User: What surface of valyl-tRNA synthetase from Alphaproteobacteria does this antibody Fv cover?

Target, possibly a single domain: MDVTPLIPEGRQVVESYGGSRFRVTGTIYESSILVFPDRTLAWPVTTFEQIDAESLAAFHAEGMPPVDILLIGCGRQMRFIPADLRAALRAHGIVIDAMDTGAACRTYNVLMSEDRRVAAALIAVE

Starting Fv: VH: QVQLQESGPGLVKPSQTLSLTCSFSGFSIDEMDFLVGWIRQPSGKGLEWLAHIDFDDDKDYNPSLKSRLTISKDTSKNQVSLKITSVTAADTAVYFCAREHQLSRSFTSWGQGTLVTVSS VL: DIQMTQSTSSLSASVGDRVTITCRASQSVNLFLNWYQQKPGKAVKLLIYWASKLQSGVPSRFSGSGSGTDYTLTISSLQQEDFATYFCQQVDSLPLTFGQGTKLEIK

The two are predicted to dock like this:
Amino acid sequence: MDVTPLIPEGRQVVESYGGSRFRVTGTIYESSILVFPDRTLAWPVTTFEQIDAESLAAFHAEGMPPVDILLIGCGRQMRFIPADLRAALRAHGIVIDAMDTGAACRTYNVLMSEDRRVAAALIAVE
Amino acid sequence: QVQLQESGPGLVKPSQTLSLTCSFSGFSIDEMDFLVGWIRQPSGKGLEWLAHIDFDDDKDYNPSLKSRLTISKDTSKNQVSLKITSVTAADTAVYFCAREHQLSRSFTSWGQGTLVTVSS
Amino acid sequence: DIQMTQSTSSLSASVGDRVTITCRASQSVNLFLNWYQQKPGKAVKLLIYWASKLQSGVPSRFSGSGSGTDYTLTISSLQQEDFATYFCQQVDSLPLTFGQGTKLEIK
Repeated sequence: MDVTPLIPEGRQVVESYGGSRFRVTGTIYESSILVFPDRTLAWPVTTFEQIDAESLAAFHAEGMPPVDILLIGCGRQMRFIPADLRAALRAHGIVIDAMDTGAACRTYNVLMSEDRRVAAALIAVE
Repeated sequence: QVQLQESGPGLVKPSQTLSLTCSFSGFSIDEMDFLVGWIRQPSGKGLEWLAHIDFDDDKDYNPSLKSRLTISKDTSKNQVSLKITSVTAADTAVYFCAREHQLSRSFTSWGQGTLVTVSS
Repeated sequence: DIQMTQSTSSLSASVGDRVTITCRASQSVNLFLNWYQQKPGKAVKLLIYWASKLQSGVPSRFSGSGSGTDYTLTISSLQQEDFATYFCQQVDSLPLTFGQGTKLEIK
């Protein structure tokens, strides 16, 4: 391992991405993912156009960690989040910030390392 | 453990192509988190990032030199190469290769550097 | 391109001193800022990543701080082996850019 753990023990950290995969806290996912402070879930979304309020509902579901900031990794390029989707998440106290997937991975790790209430929804890139 | 070593020509004439090779051990081109970059330092000056390449052959170049730079990798030899075309005296520098961490974009392990002088 | 400025090119200090080296970015780099140590004849060494996170194997007398455009590297009690040139680097956006360096010399 070329880098020591970057965030508090028990928290998820994105360790690598690419080749349609992610490594999160030692576990490899071969799909898009939803990253929470305490767990990571496979996400059946493969394109930005498939993102909607229902596909992001896990971030405000009962029993899930509270989230203030949701990072959207849009794939290789940043994309604009529709106003209705922003409003849907805002209604649950969640601010969306969209960027390319690599930027989202890096930003998630930095914000998590500062103990922010951050989560990420990341579309896999090749 | 992780080690990188630059190999270069030492002396190159103006207008020629400068070719550099980075050999390394302790990590592999086939690793998902593979990322190697090139940095140079002209005498008495600061560091300048040139390019990097990942396991999936994605590349980024410093736009100030992009038209002259080519980075590539050779999986069978576990090596990365950099070419700089049409060199001038301004390309005289110590050239480093370094392992880059994908998520922090930090250069975690550096080679010792190889001096390349561009002179007639 | 984001320009990184280290306003002090050379700094004289004695063993035991507390030393602060500053780095300013031309725009916010949002904690995406690294610090390196360079000694003649030695490989460059990563000290700090993400503005404040200490790289494994780096002595705890080194620390980093800052946000936005203004960042600092601090050596709390200078040791003989700390006389070197120190570079900051922003990694918020490509091209990756370095400060010009601050040489720390024996007073």

Model: The heavy chain covers the target's strands around Tyr17 and Arg23, the light chain lies along helical residues around Val110, and they meet at target Arg106. All structures and outcomes here are computed, not measured. Numbering runs sequentially along each chain.

User: How does heavy-chain Met32→Phe + heavy-chain Leu103→Tyr + light-chain Ser93→Lys affect the bound state?

Model: It is predicted to be greatly destabilised. Originally, Met32 rests against target Ser16, Tyr17, Arg21 and Phe22, Leu103 nestles between strand and helix, and Ser93 has no steady partner. The larger rings may not fit, but the candidate cannot be placed reliably, and no single change can be blamed.

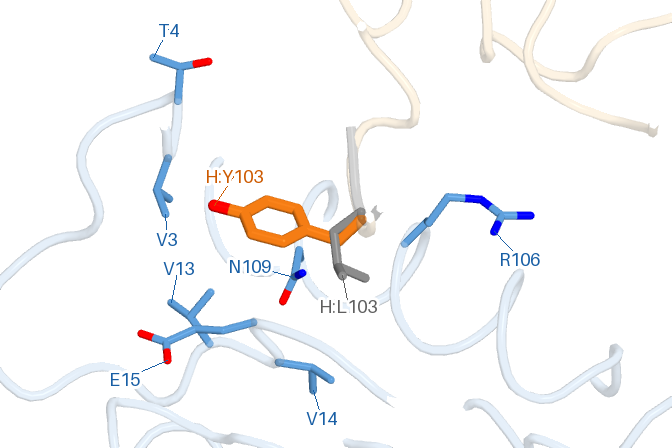
Heavy-chain Leu103→Tyr near target Val14, Glu15 and Arg106, with the old side chain gray, the new orange and the target blue. Dashes in these pictures mark polar contacts in a single prediction; some don't hold up in repeat predictions, and the text doesn't count them.

User: Does heavy-chain Arg105→Phe retain, exceed or fall short of the incumbent's binding?

Model: It falls short in the prediction. Both side chains lean on target Arg106 from CDR-H3. Removing a nearby like charge sounds helpful, so the contacts don't explain the loss.

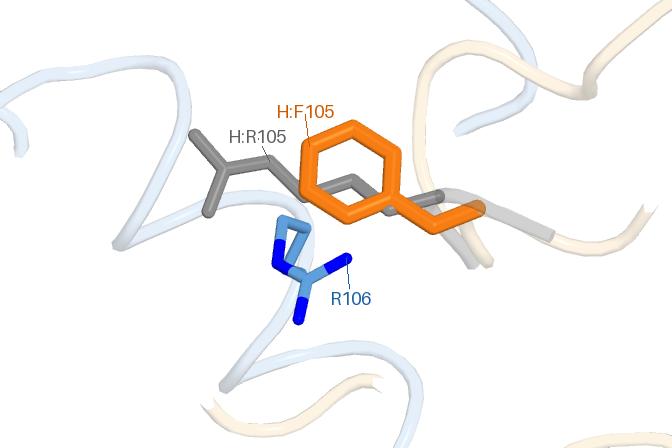
Heavy-chain Arg105→Phe beside target Arg106.

User: Would dropping light-chain Lys53→His mean missing a better binder?

Model: No, predicted binding declines. This CDR-L2 lysine hydrogen-bonds to the backbone of target Ser113 and forms a salt bridge with Glu114. Histidine, shorter and mostly neutral, only grazes Ser113.

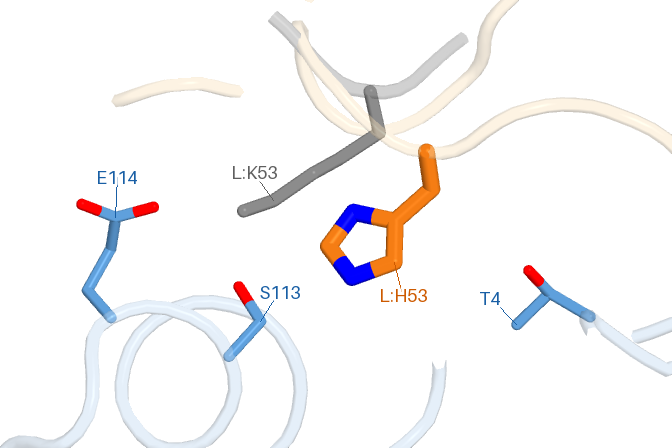
Light-chain Lys53→His with target Ser113 and Glu114.

User: What is the impact of heavy-chain Asp33→Glu + heavy-chain His101→Gln + light-chain Lys53→Arg?

Model: The modelled complex is destabilised. Glu33 keeps the salt bridge to target Arg23, but Gln101 loses target Val3, and Arg53 leaves target Ser113 and Glu114 for Ile7. Either loss could contribute.

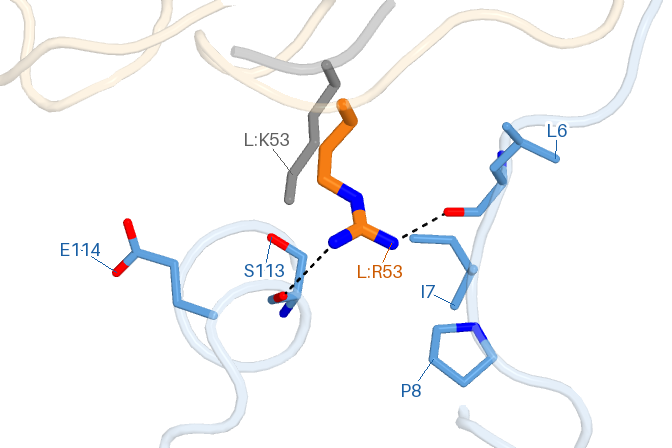
Light-chain Lys53→Arg with target Ile7, Ser113 and Glu114.

User: How does heavy-chain Asp33→Asn + heavy-chain Gln102→Arg + light-chain Leu31→Ile compare with the incumbent?

Model: Its computed binding falls short. Asn33 reduces the salt bridge with target Arg23 to a hydrogen bond, Arg102 loses the hydrogen bond to target Tyr17's backbone, and Ile31 keeps target Val110 but not Glu114. Their costs cannot be separated.

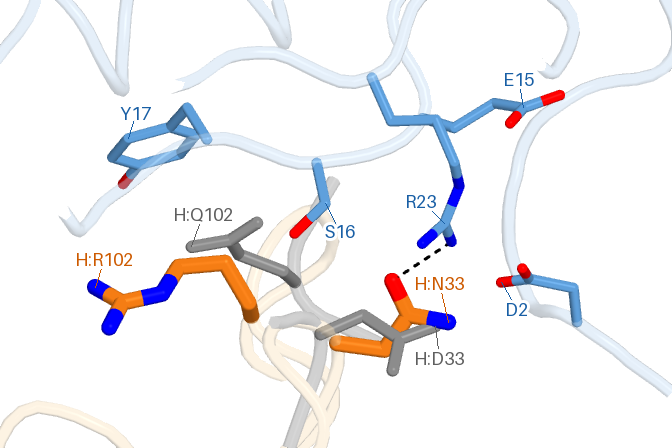
Heavy-chain Gln102→Arg + Asp33→Asn with target Tyr17 and Arg23.

User: Would I miss a better binder by skipping heavy-chain Val36→Leu + heavy-chain His101→Asn + light-chain Phe32→Met?

Model: Yes, it is predicted to bind better and becomes the incumbent. In CDR-L1, flexible methionine covers target Arg106, Thr107 and Val110, as the ring does. Asn101 gives up target Val3, and position 36 has no steady target contact either way. The contacts don't reveal which change helps.

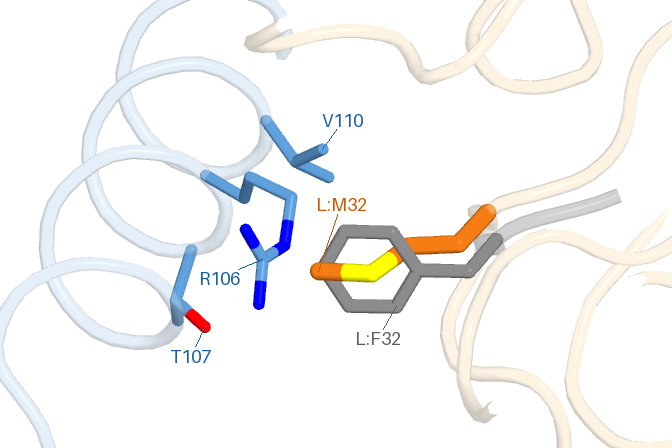
Light-chain Phe32→Met against target Arg106, Thr107 and Val110.

User: How would you characterise the impact of light-chain Leu54→Tyr?

Model: Predicted binding is essentially unaltered, so the incumbent stays. Leucine only brushes target Leu6 and tyrosine finds no lasting partner, suggesting a peripheral position.

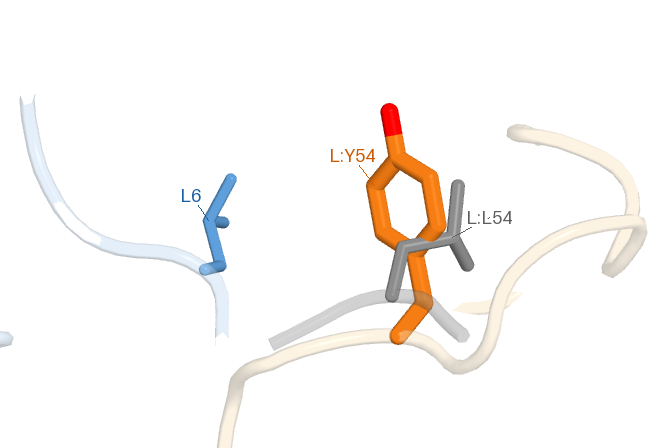
Light-chain Leu54→Tyr near target Leu6.

User: Does heavy-chain Met32→Asp match, exceed or trail the incumbent?

Model: It roughly matches it in the prediction and is not adopted. Aspartate trades methionine's packing on the strands for a hydrogen bond to target Ser16 and a salt bridge with Arg23, which plausibly compensate.

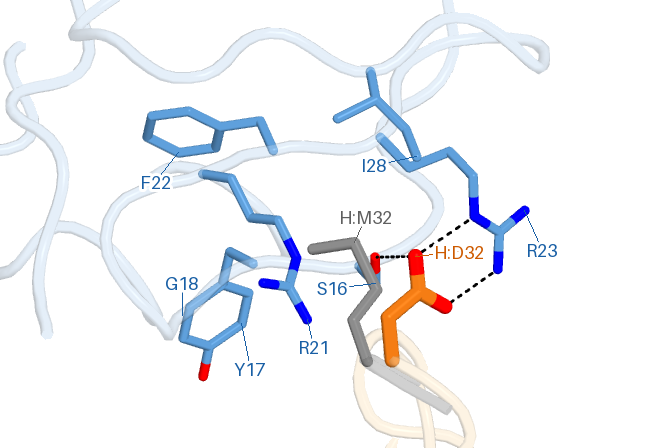
Heavy-chain Met32→Asp with target Ser16, Arg21 and Arg23.

User: If I drop heavy-chain Met32→Phe + Arg99→Tyr + Leu103→Ile, do I lose a better binder?

Model: No, expected binding falls sharply, and no dependable bound arrangement emerges. Arg99 merely skims target Asp2, whereas Met32 lies on the strands and Leu103 fits among target Val14, Glu15, Tyr17, Cys105 and Arg106. Disturbing those two together is again a plausible cause.

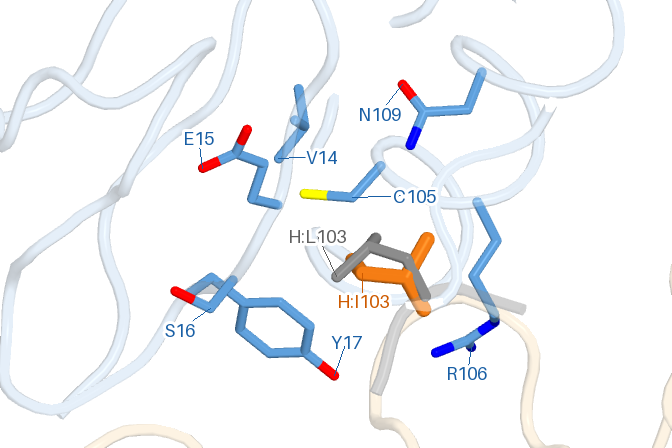
Heavy-chain Leu103→Ile among target Val14, Tyr17 and Cys105.

User: What does heavy-chain Met32→Ile do to the bound state?

Model: The model has it destabilised. Of methionine's partners, isoleucine keeps only target Arg21. Heavy-chain Phe55 also loses target Gly18, and light-chain Lys53 its salt bridge. Branching near the backbone may keep isoleucine from target Ser16, which methionine and aspartate both reach.

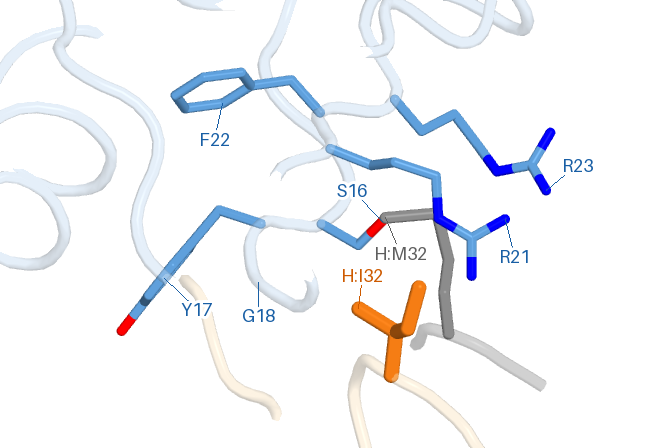
Heavy-chain Met32→Ile with target Ser16, Arg21 and Phe22.

User: Where does heavy-chain Leu103→Met + light-chain Met32→Leu + light-chain Ser52→Thr stand against the incumbent?

Model: Its predicted binding falls short. Met103 loses target Arg106, Leu32 loses target Arg106 and Thr107, and position 52 still just grazes target Glu114. Thinner packing on the helix may be responsible.

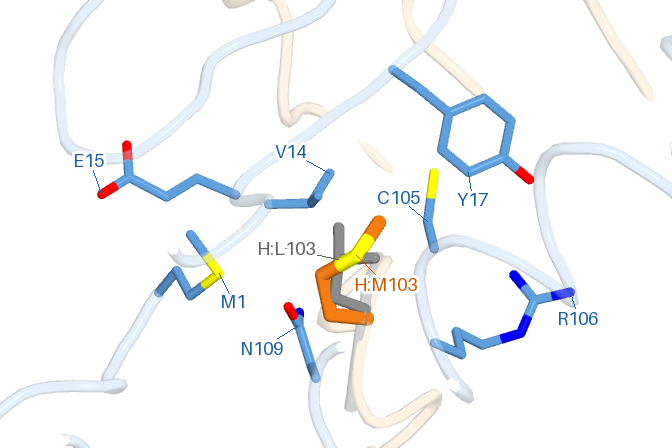
Heavy-chain Leu103→Met with target Tyr17, Cys105 and Arg106.

User: Would omitting heavy-chain Ser109→Asn cost me a better binder?

Model: No, it is expected to bind about the same, so serine stays. Neither residue steadily engages the target from this CDR-H3 position.

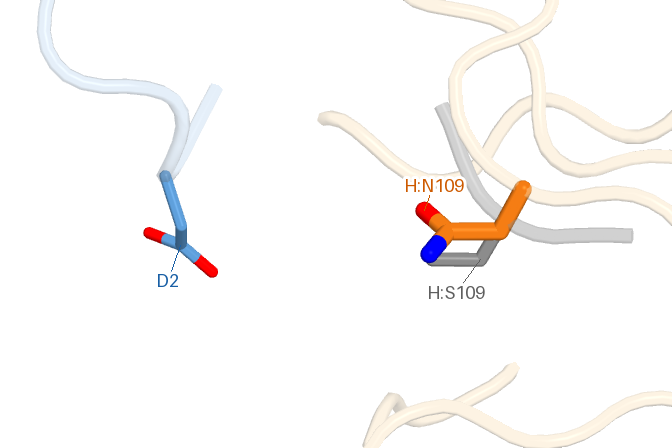
Heavy-chain Ser109→Asn with target Asp2.

User: How does the complex respond to heavy-chain Asp56→Asn?

Model: It is predicted to be stabilised, and the change is carried forward. In the incumbent, this CDR-H2 aspartate sits near negatively charged target Glu126. Similarly sized but neutral, asparagine probably relieves that repulsion, and it hydrogen-bonds to the Glu126 backbone.

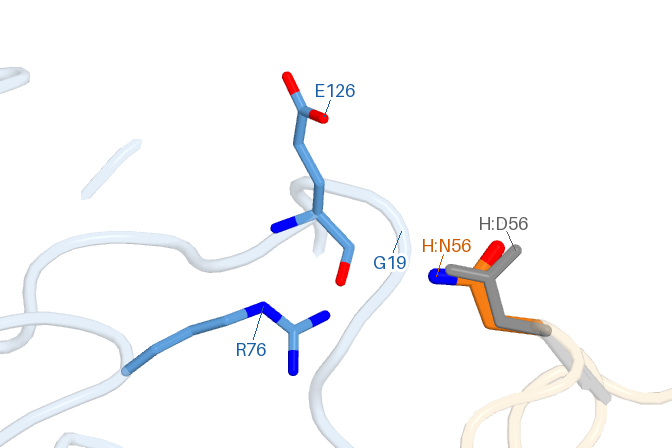
Heavy-chain Asp56→Asn with target Gly19, Arg76 and Glu126.

User: Does heavy-chain Leu35→Glu retain, exceed or fall short of the incumbent's binding?

Model: It exceeds it in the prediction and takes over as incumbent. Neither side chain steadily touches the target, so the effect may come from reshaping CDR-H1. Heavy-chain Met32 exchanges target Tyr17 for Arg23 and Ile28, and heavy-chain Asp33 adds packing against Arg23, although heavy-chain Phe55 loses target Gly19.

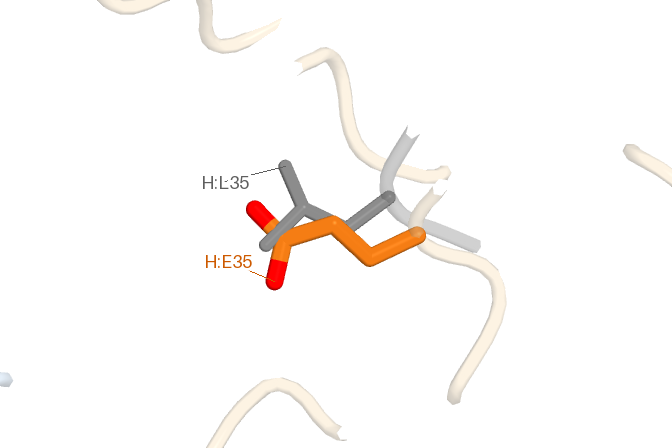
Heavy-chain Leu35→Glu, with no target residue close enough to draw.

User: Would leaving out heavy-chain Arg105→Phe + light-chain Tyr49→Phe + light-chain Trp50→Ser mean missing a better binder?

Model: No, computed binding drops steeply. Tryptophan spreads across target Asn109, Val110 and Ser113, and little serine holds none of them. Phe49 loses a faint touch on target Leu6, while Phe105 stays against target Arg106. The missing tryptophan probably matters, but Arg105→Phe is also unfavourable alone.

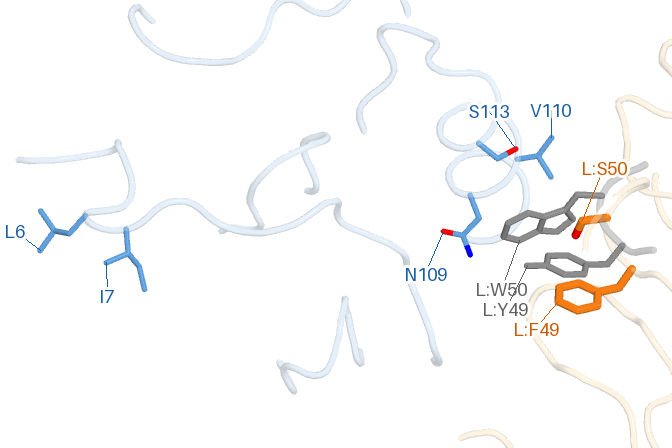
Light-chain Trp50→Ser + Tyr49→Phe with target Leu6, Asn109, Val110 and Ser113.

User: How does heavy-chain Asp33→Met + heavy-chain Asp58→Ser + light-chain Tyr49→Trp affect the bound state?

Model: The prediction has it destabilised. The aspartates' salt bridges to target Arg23 and Arg76 vanish, as do light-chain contacts with target Ser113. Trp49, in the framework, gains packing on target Val3, Thr4 and Pro5, apparently too little to compensate.

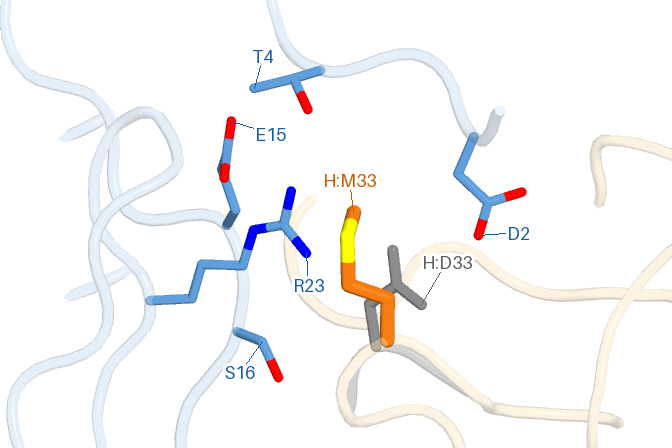
Heavy-chain Asp33→Met with target Ser16 and Arg23.

User: How does heavy-chain Asn56→Asp + heavy-chain Ser104→Thr + light-chain Met32→Phe compare with the incumbent?

Model: Its modelled binding falls short. Asp56 hydrogen-bonds to the backbone of target Gly19 instead of Glu126, Phe32 covers the same helical residues as methionine, and position 104 still lacks a steady partner. The restored negative charge is a reasonable suspect, since removing it alone helps.

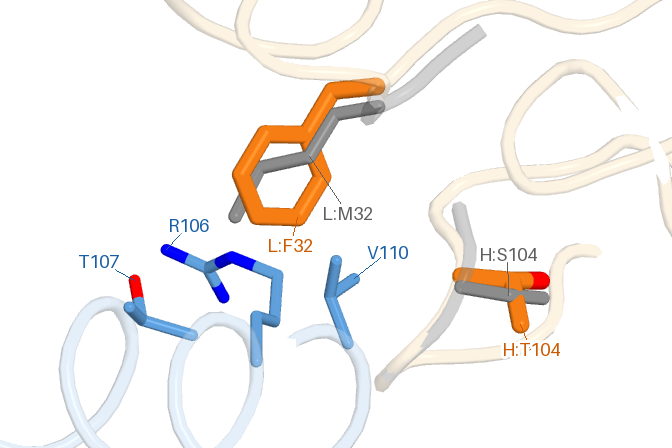
Light-chain Met32→Phe + heavy-chain Ser104→Thr with target Arg106, Thr107 and Val110.

User: Which design is best overall, and what does this target want?

Model: The best carries heavy-chain Leu35→Glu + Val36→Leu + Asp56→Asn + His101→Asn with light-chain Phe32→Met. It is predicted to bind far better than the start, through a confidently modelled interface.

Final Fv: VH: QVQLQESGPGLVKPSQTLSLTCSFSGFSIDEMDFELGWIRQPSGKGLEWLAHIDFNDDKDYNPSLKSRLTISKDTSKNQVSLKITSVTAADTAVYFCARENQLSRSFTSWGQGTLVTVSS VL: DIQMTQSTSSLSASVGDRVTITCRASQSVNLMLNWYQQKPGKAVKLLIYWASKLQSGVPSRFSGSGSGTDYTLTISSLQQEDFATYFCQQVDSLPLTFGQGTKLEIK

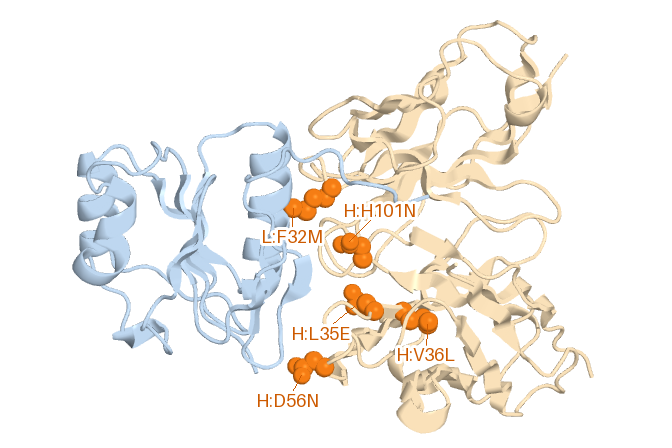
The whole final complex, with the target pale blue, the binder pale orange and side chains that differ from the start as orange spheres.

On the heavy chain, the predictions favor methionine or aspartate at 32 against the strands, leucine at 103 between strand and helix, and acids at 33 and 58 facing target Arg23 and Arg76. Neutral amides at 56 and 102 suit the backbones of target Glu126 and Tyr17, while glutamate at 35 seems to help indirectly.

On the light chain, they favor Leu31, Met32 and Trp50 as a hydrophobic cover around target Val110, with Lys53 reaching target Ser113 and Glu114. Several preferences on both chains rest on combined changes and remain tentative.

They disfavor isoleucine at heavy-chain 32, an acid at heavy-chain 56, phenylalanine at heavy-chain 105 and histidine at light-chain 53. Candidates that replace heavy-chain Met32 and Leu103 together, or include shrinking light-chain Trp50, show the largest predicted losses.